# Designing a minibinder against a Lactococcus nitroreductase family protein

Target, a nitroreductase family protein from Lactococcus: MFEKHSVPSAGAIYGLKVLLFYKNNKKIFNSKGEISTEKFEINQIKKTCFYDDKYFSSSSILVAVAYDYDKYFGKYGNCGIRYASIECGAFLQNFQLLLSEKEIYGCPLGFVDNDALLGIEEPLIYFIIN

Starting binder: MREVSDEFFEALMEVGEESNEAPTEADRIEDYFIAIAILAKHASGIDGQSDEEALEELRREIAEAKERRERARRAA

In silico complex, binder last:
Amino acid sequence: MFEKHSVPSAGAIYGLKVLLFYKNNKKIFNSKGEISTEKFEINQIKKTCFYDDKYFSSSSILVAVAYDYDKYFGKYGNCGIRYASIECGAFLQNFQLLLSEKEIYGCPLGFVDNDALLGIEEPLIYFIIN
Amino acid sequence: MREVSDEFFEALMEVGEESNEAPTEADRIEDYFIAIAILAKHASGIDGQSDEEALEELRREIAEAKERRERARRAA
């Protein structure tokens, strides 16, 4: 049995960002742990390649994880994205465990076309819940 | 998944955002993910929860996570 707990940082710097797209909102947990909200036209998601006619609707939840490039590069140089990716994987593992305990399942996606329309700098992974 | 009300969504995210006072960024991100997981479960309609029951579940799970993290910190 896995115990739910805080995820260790590989380099003692947490610079991840978590974004939630839902109900015409883009909620951003930034790299300083602050949450902000922007209005977002949910129909912009329809223009990305992971919006395929049968898997994404206006009631779907899109989560994205990105990283603060300057924080990770400043500490680790060219190894920064490796540490950010490891931390991202650990957080997603915990998230998927939380979802599975609730009998909810989503789909992780690594890359999508036209994701610049989502306004995310340095995305690492996407996760869709239908 | 069914549509949840704007009022419920706002209330749920407020509870998740109150955990922004957690001591570390990792703790705050974990609480944020807990809130998203509760949102997804409630929107799915799997267990027929009322809005109030989902909010109470979120408060309980955040409190339990906080206790786990505090125990781990004392054990270190």

All structures and outcomes here are a structural model's predictions, plausible but never checked by experiment.

## The N-terminal loop and helix 2

The first design changed the binder's V to T at position 4, L to N at 39 and R to Q at 69. Its predicted interaction with the target suffered badly, with no reliable binding pose. V4 had rested on target Y22 and L39 on target Y22 and I61, while R69 had no stable partner. Making those two hydrophobic contacts more polar was the likely cost.

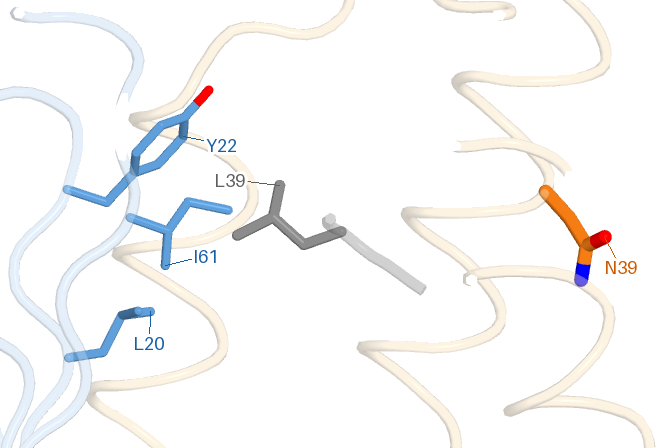
L to N at binder position 39, overlaid on the parent's pose near target L20, Y22 and I61, with the old side chain gray, the new one orange and target residues blue. Throughout, dashed lines are the polar contacts of just the one model drawn; the discussion ignores those that don't recur across predictions.

Next came F to L at position 33, A to R at 40 and A to L at 43. Predicted call: greatly reduced binding, without a settled pose. F33 had nestled among target V18, V63, F91 and F95, A40 lay against target I129, and A43 only grazed target Y22. Losing the ring or crowding the alanine sites could each have been responsible.

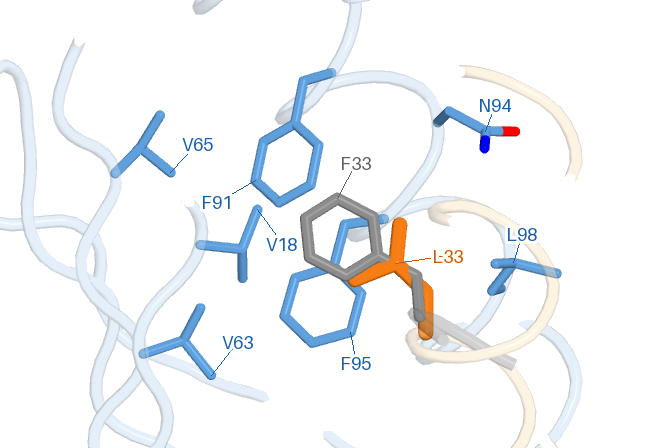
F to L at position 33, with target V18, V63, F91 and F95.

F to D at position 33 with I to Y at 34 — predicted call: far worse. The model could not place this binder convincingly. I34 had only brushed target L98, so I suspected the aspartate, which put a charge where F33 had met a hydrophobic patch.

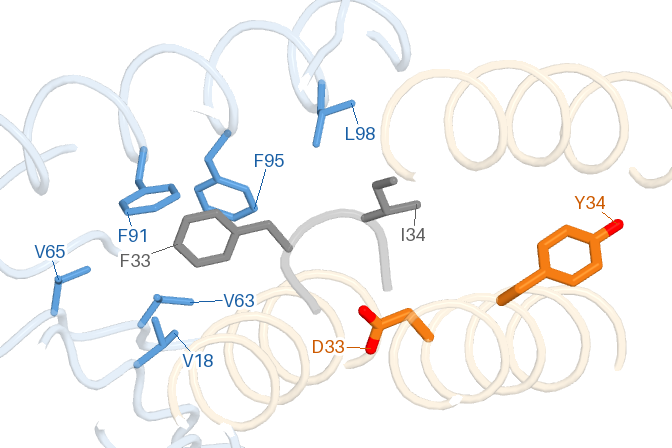
F to D at position 33 and I to Y at 34, overlaid on the parent's pose by target V18, F91, F95 and L98.

## Helix 1 and the turn into helix 2

With G to L at position 16 and R to S at 28, the predicted interaction benefited, and this design became the parent. Glycine had offered no lasting contact, whereas leucine reached target F29 and I35. S28 gave up the arginine's contact with target F29, and binder M13 now touched that ring. Added hydrophobic surface and a steadier helix were plausible reasons, though the substitutions were never separated.

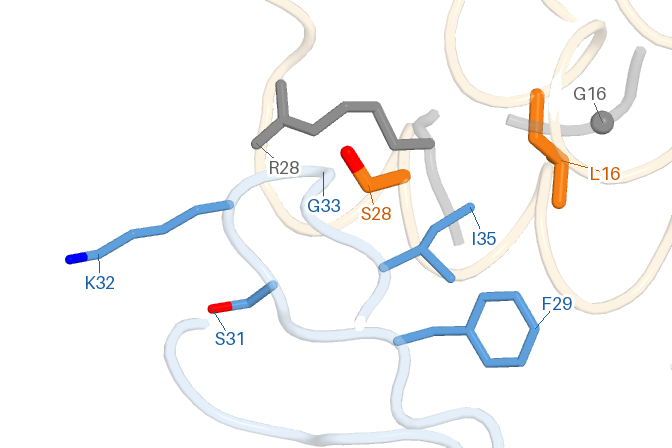
G to L at position 16 and R to S at 28, with target F29, S31, G33 and I35.

I then looked at E to I at position 10, L to Y at 16 and A to L at 26. Predicted call: reduced binding. Binder Y16 kept the leucine's partners and L26 stayed peripheral, but I10 lost the salt bridge to target K27, and M13 left target F29. Either loss may have mattered.

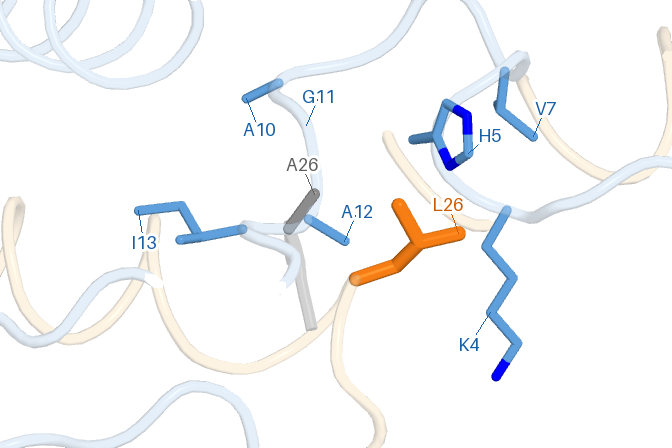
A to L at position 26, near target V7, A10, G11 and I13.

E to A at position 25, I to M at 29 and Y to I at 32 — predicted call: about the same, so the parent stayed. A25 lost a salt bridge to target K71, while M29 preserved contact with target L16, V18 and F91. Binder I32 still met target V18 and F29 but lacked the tyrosine's hydrogen bonds to the target backbone at N30 and G33. Those polar links appeared dispensable while the hydrophobic contacts held.

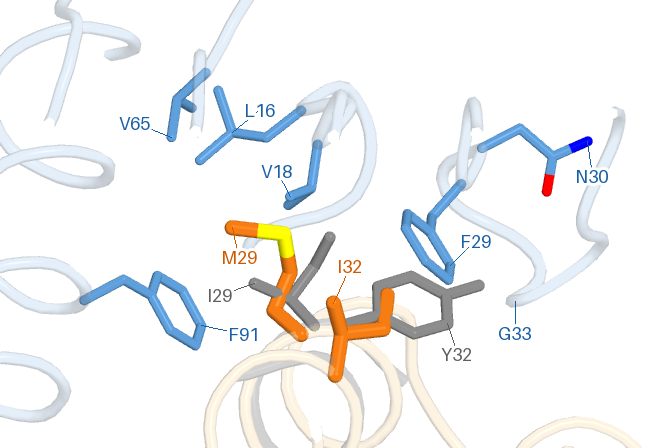
Y to I at position 32 and I to M at 29, with target L16, V18, F29 and F91.

For I to L at position 29 plus I to Q at 36, the modelled interaction suffered severely and no dependable pose emerged. I36 had sat against target V63 and F95, a poor setting for a polar amide. Leucine at 29 was the milder substitution, but its different branching could also have hurt.

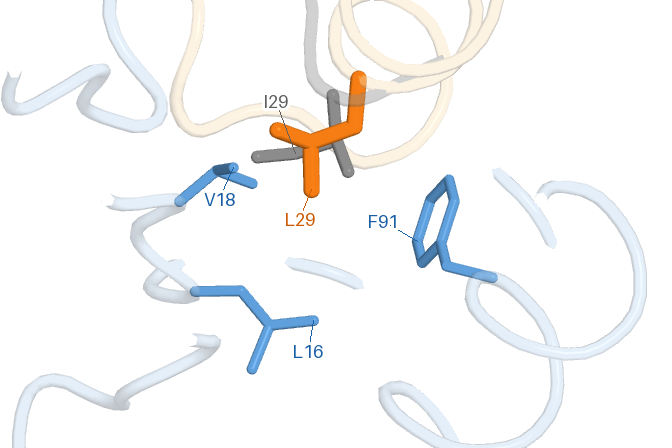
I to L at position 29, overlaid on the parent's pose by target L16, V18 and F91.

The next design had F to K at position 9 and E to R at 25. Predicted call: much weaker binding, with the pose uncertain. F9 had spanned target L20, Y22, K23, N25 and K27, so lysine replaced a broad ring with a positive charge beside other lysines. R25 likewise reversed the charge facing target K71. Lost packing and repulsion were both plausible.

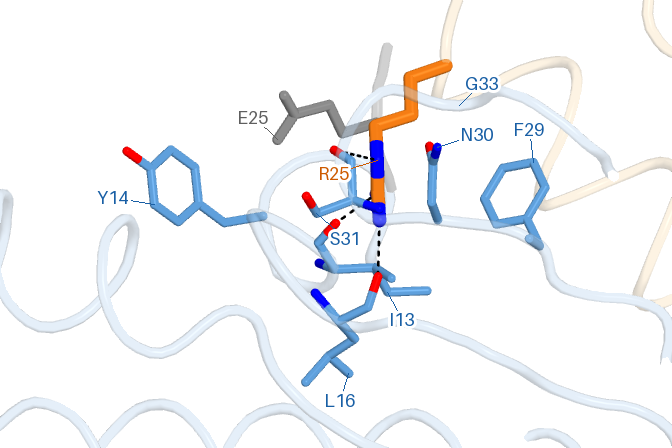
E to R at position 25, near target Y14, F29, N30 and S31.

## Helix 2 and its flanks

E to H at position 3, I to K at 29 and F to I at 33 — predicted call: worse. H3 traded a salt bridge with target K23 for a hydrogen bond to target S58. K29 bonded to the backbone of target L16 but left target V18 and F91, and I33 also lost V18, shifting toward target N94 and L98. The new polar bonds apparently did not repay the disturbed packing.

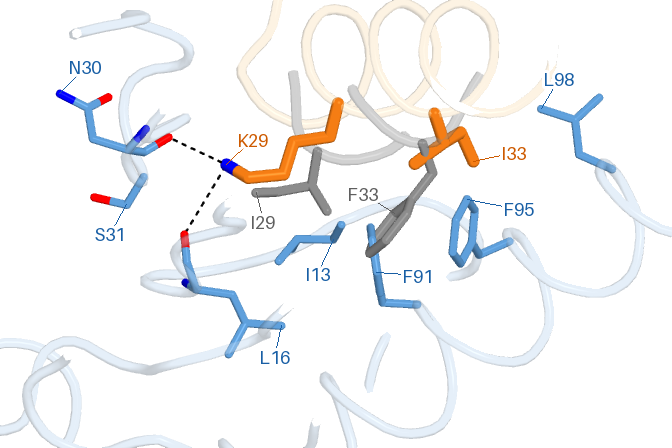
F to I at position 33 and I to K at 29, with target I13, L16, F91, F95 and L98.

With R to S at position 2, L to Q at 39 and R to K at 73, the predicted interaction suffered heavily and the binder had no trustworthy placement. R2 had bonded to target Y22 through its backbone, which serine could also do, and R73 was marginal. That pointed to the polar Q39, facing target Y22 and I61.

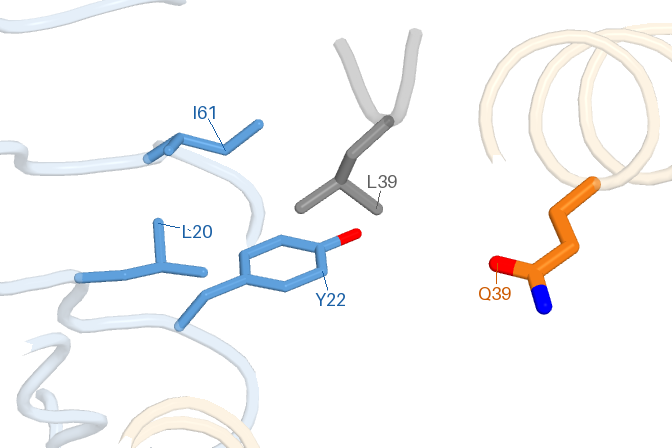
L to Q at position 39, overlaid on the parent's pose by target L20, Y22 and I61.

Next up were F to Y at position 33 and A to V at 37. Predicted call: reduced binding. V37 added target F95, L98 and L99 to its contact with K102, but Y33 lost target V18 and L92 and moved toward N94 and L98. The hydroxyl may have suited the patch poorly, or the bulkier valine may have nudged the helix.

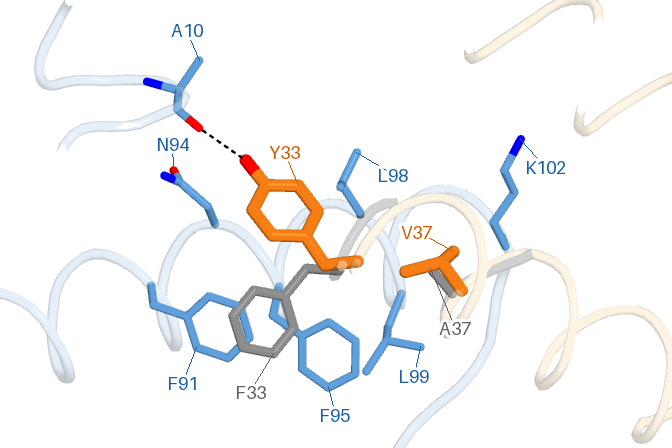
F to Y at position 33 and A to V at 37, with target F91, F95, L98 and K102.

E to F at position 25, I to L at 36 and L to F at 39 — predicted call: far worse. F25 spread onto target F29, K32 and G33, L36 exchanged target V63 for L20, and F39 kept its partners. Binder M13 lost target F29, and binder I29 lost target L16. The contacts did not explain so large a drop.

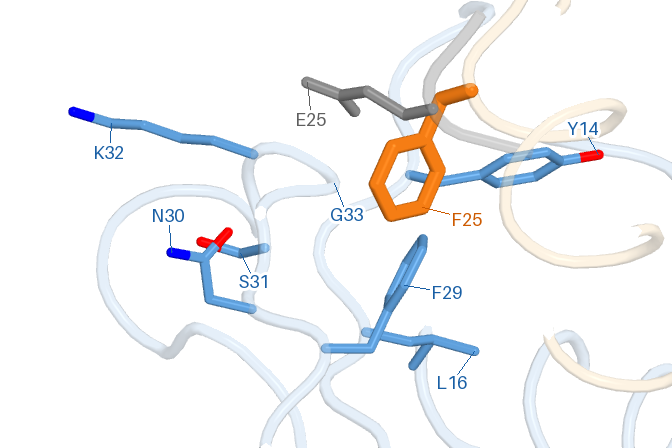
E to F at position 25, with target Y14, F29, S31, K32 and G33.

With E to F at position 17 and I to S at 29, the predicted interaction suffered. F17 hardly reached target I35, which the glutamate had lain against. S29 touched target I13 in place of L16, V18 and F91, and was probably too small and polar to cover that surface.

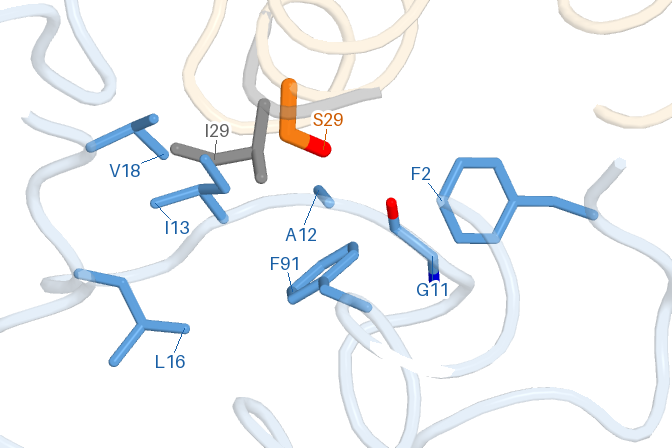
I to S at position 29, with target I13, L16, V18 and F91.

I then looked at D to L at position 27, Y to I at 32 and K to S at 41. Predicted call: enhanced binding, making this the parent. L27 skimmed target I13 and G33, where aspartate had no steady contact, and I32 retained target V18 and F29. Binder S28 and I29 gained target G11 and I13, respectively. S41 still touched target K102, possibly relieving repulsion between lysines. Since I32 had appeared in a neutral design, the other substitutions may have mattered more, but none was isolated.

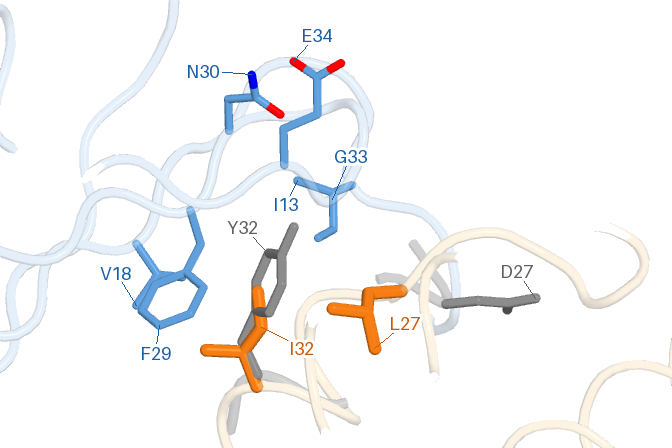
Y to I at position 32 and D to L at 27, with target I13, V18, F29 and G33.

E to Y at position 3, L to H at 39 and I to M at 46 — predicted call: far worse, with no credible pose. Y3 removed the charge that had paired with target K23, and I46 had been peripheral. Histidine, like the amides before it, probably made position 39 too polar for target Y22 and I61.

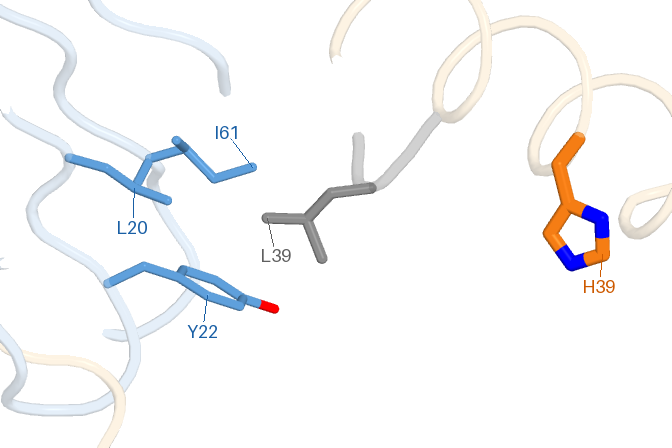
L to H at position 39, overlaid on the parent's pose by target L20, Y22 and I61.

With I to M at position 29 and L to F at 39, the predicted interaction was essentially unaffected, and the parent stayed. M29 held target V18 and F91 and exchanged I13 for L16 and V65. F39 kept target Y22 and I61, although binder E3, D6 and F9 lost contacts with target K23. Both sites evidently accepted another hydrophobic residue, so F39 alone was unlikely to explain the earlier drop.

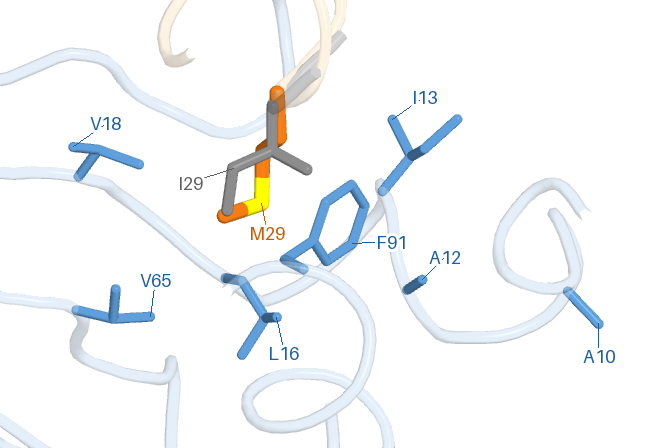
I to M at position 29, with target I13, L16, V18, V65 and F91.

## Helices 1 and 3 and the edges of the site

Then came L to V at position 16 and E to L at 57. Predicted call: sharply reduced binding, with an unreliable pose. Valine is shorter and less comfortable in a helix, so it may have fallen short of target F29 and I35. L57 also removed a salt bridge to target K102.

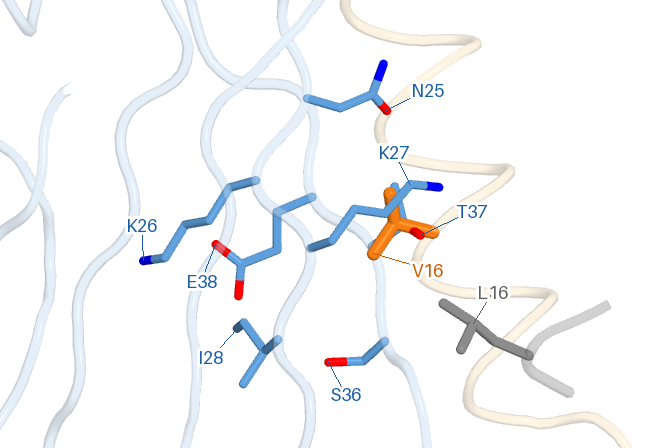
L to V at position 16, overlaid on the parent's pose, with target K26, K27, I28 and S36.

E to Y at position 17, N to D at 20 and S to D at 28 — predicted call: worse. Y17 still touched target I35. However, D20 lost a hydrogen bond to the backbone of target G33, and D28 lost one to that of target G11. Aspartate cannot donate to a backbone carbonyl as asparagine and serine can, which may explain the decline.

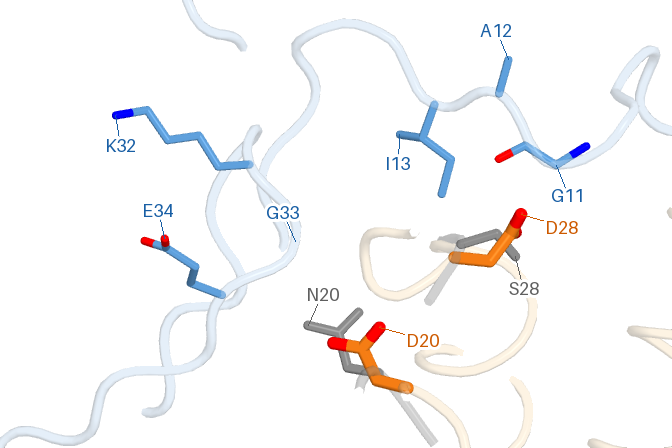
S to D at position 28 and N to D at 20, with target G11, I13, G33 and E34.

## What this target wants from a binder

The best design carried L16, L27, S28, I32 and S41. Its predicted binding was far better than the starting binder's, with a confidently modelled interface.

Final binder: MREVSDEFFEALMEVLEESNEAPTEALSIEDIFIAIAILASHASGIDGQSDEEALEELRREIAEAKERRERARRAA

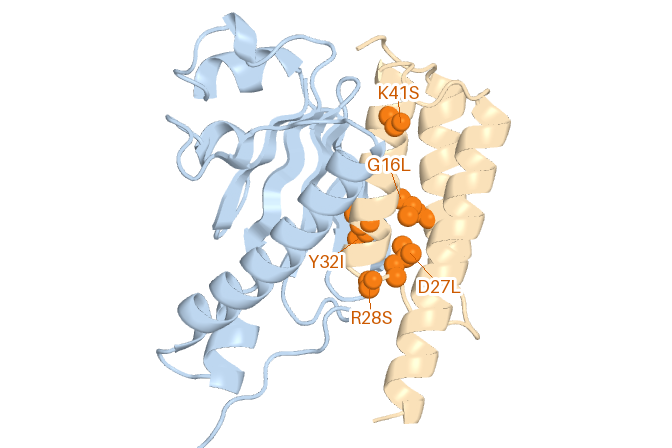
The final complex, with the target pale blue, the binder pale orange and side chains that differ from the start as orange spheres.

The predictions favored a hydrophobic face on binder helix 2: isoleucine or methionine at 29 against target V18 and F91, phenylalanine at 33 against target V18, F91 and F95, and isoleucine at 36 against target V63 and F95. Binder position 39 accepted leucine or phenylalanine against target Y22 and I61, and position 32 needed no tyrosine to cover target V18 and F29. On helix 1, they favored keeping F9 and placing leucine at 16 against target F29 and I35.

Around that core, the preferred binder kept N20 and S28 bonded to the target backbone, E3 and D6 paired with target K23, and E57 paired with target K102.

The predictions argued against polar residues at binder positions 29, 36 and 39, any tested replacement of F33, and positive charges beside the target's lysines. Because substitutions always came in groups, these preferences remained inferences, firmest at positions 29, 33 and 39, where several designs agreed.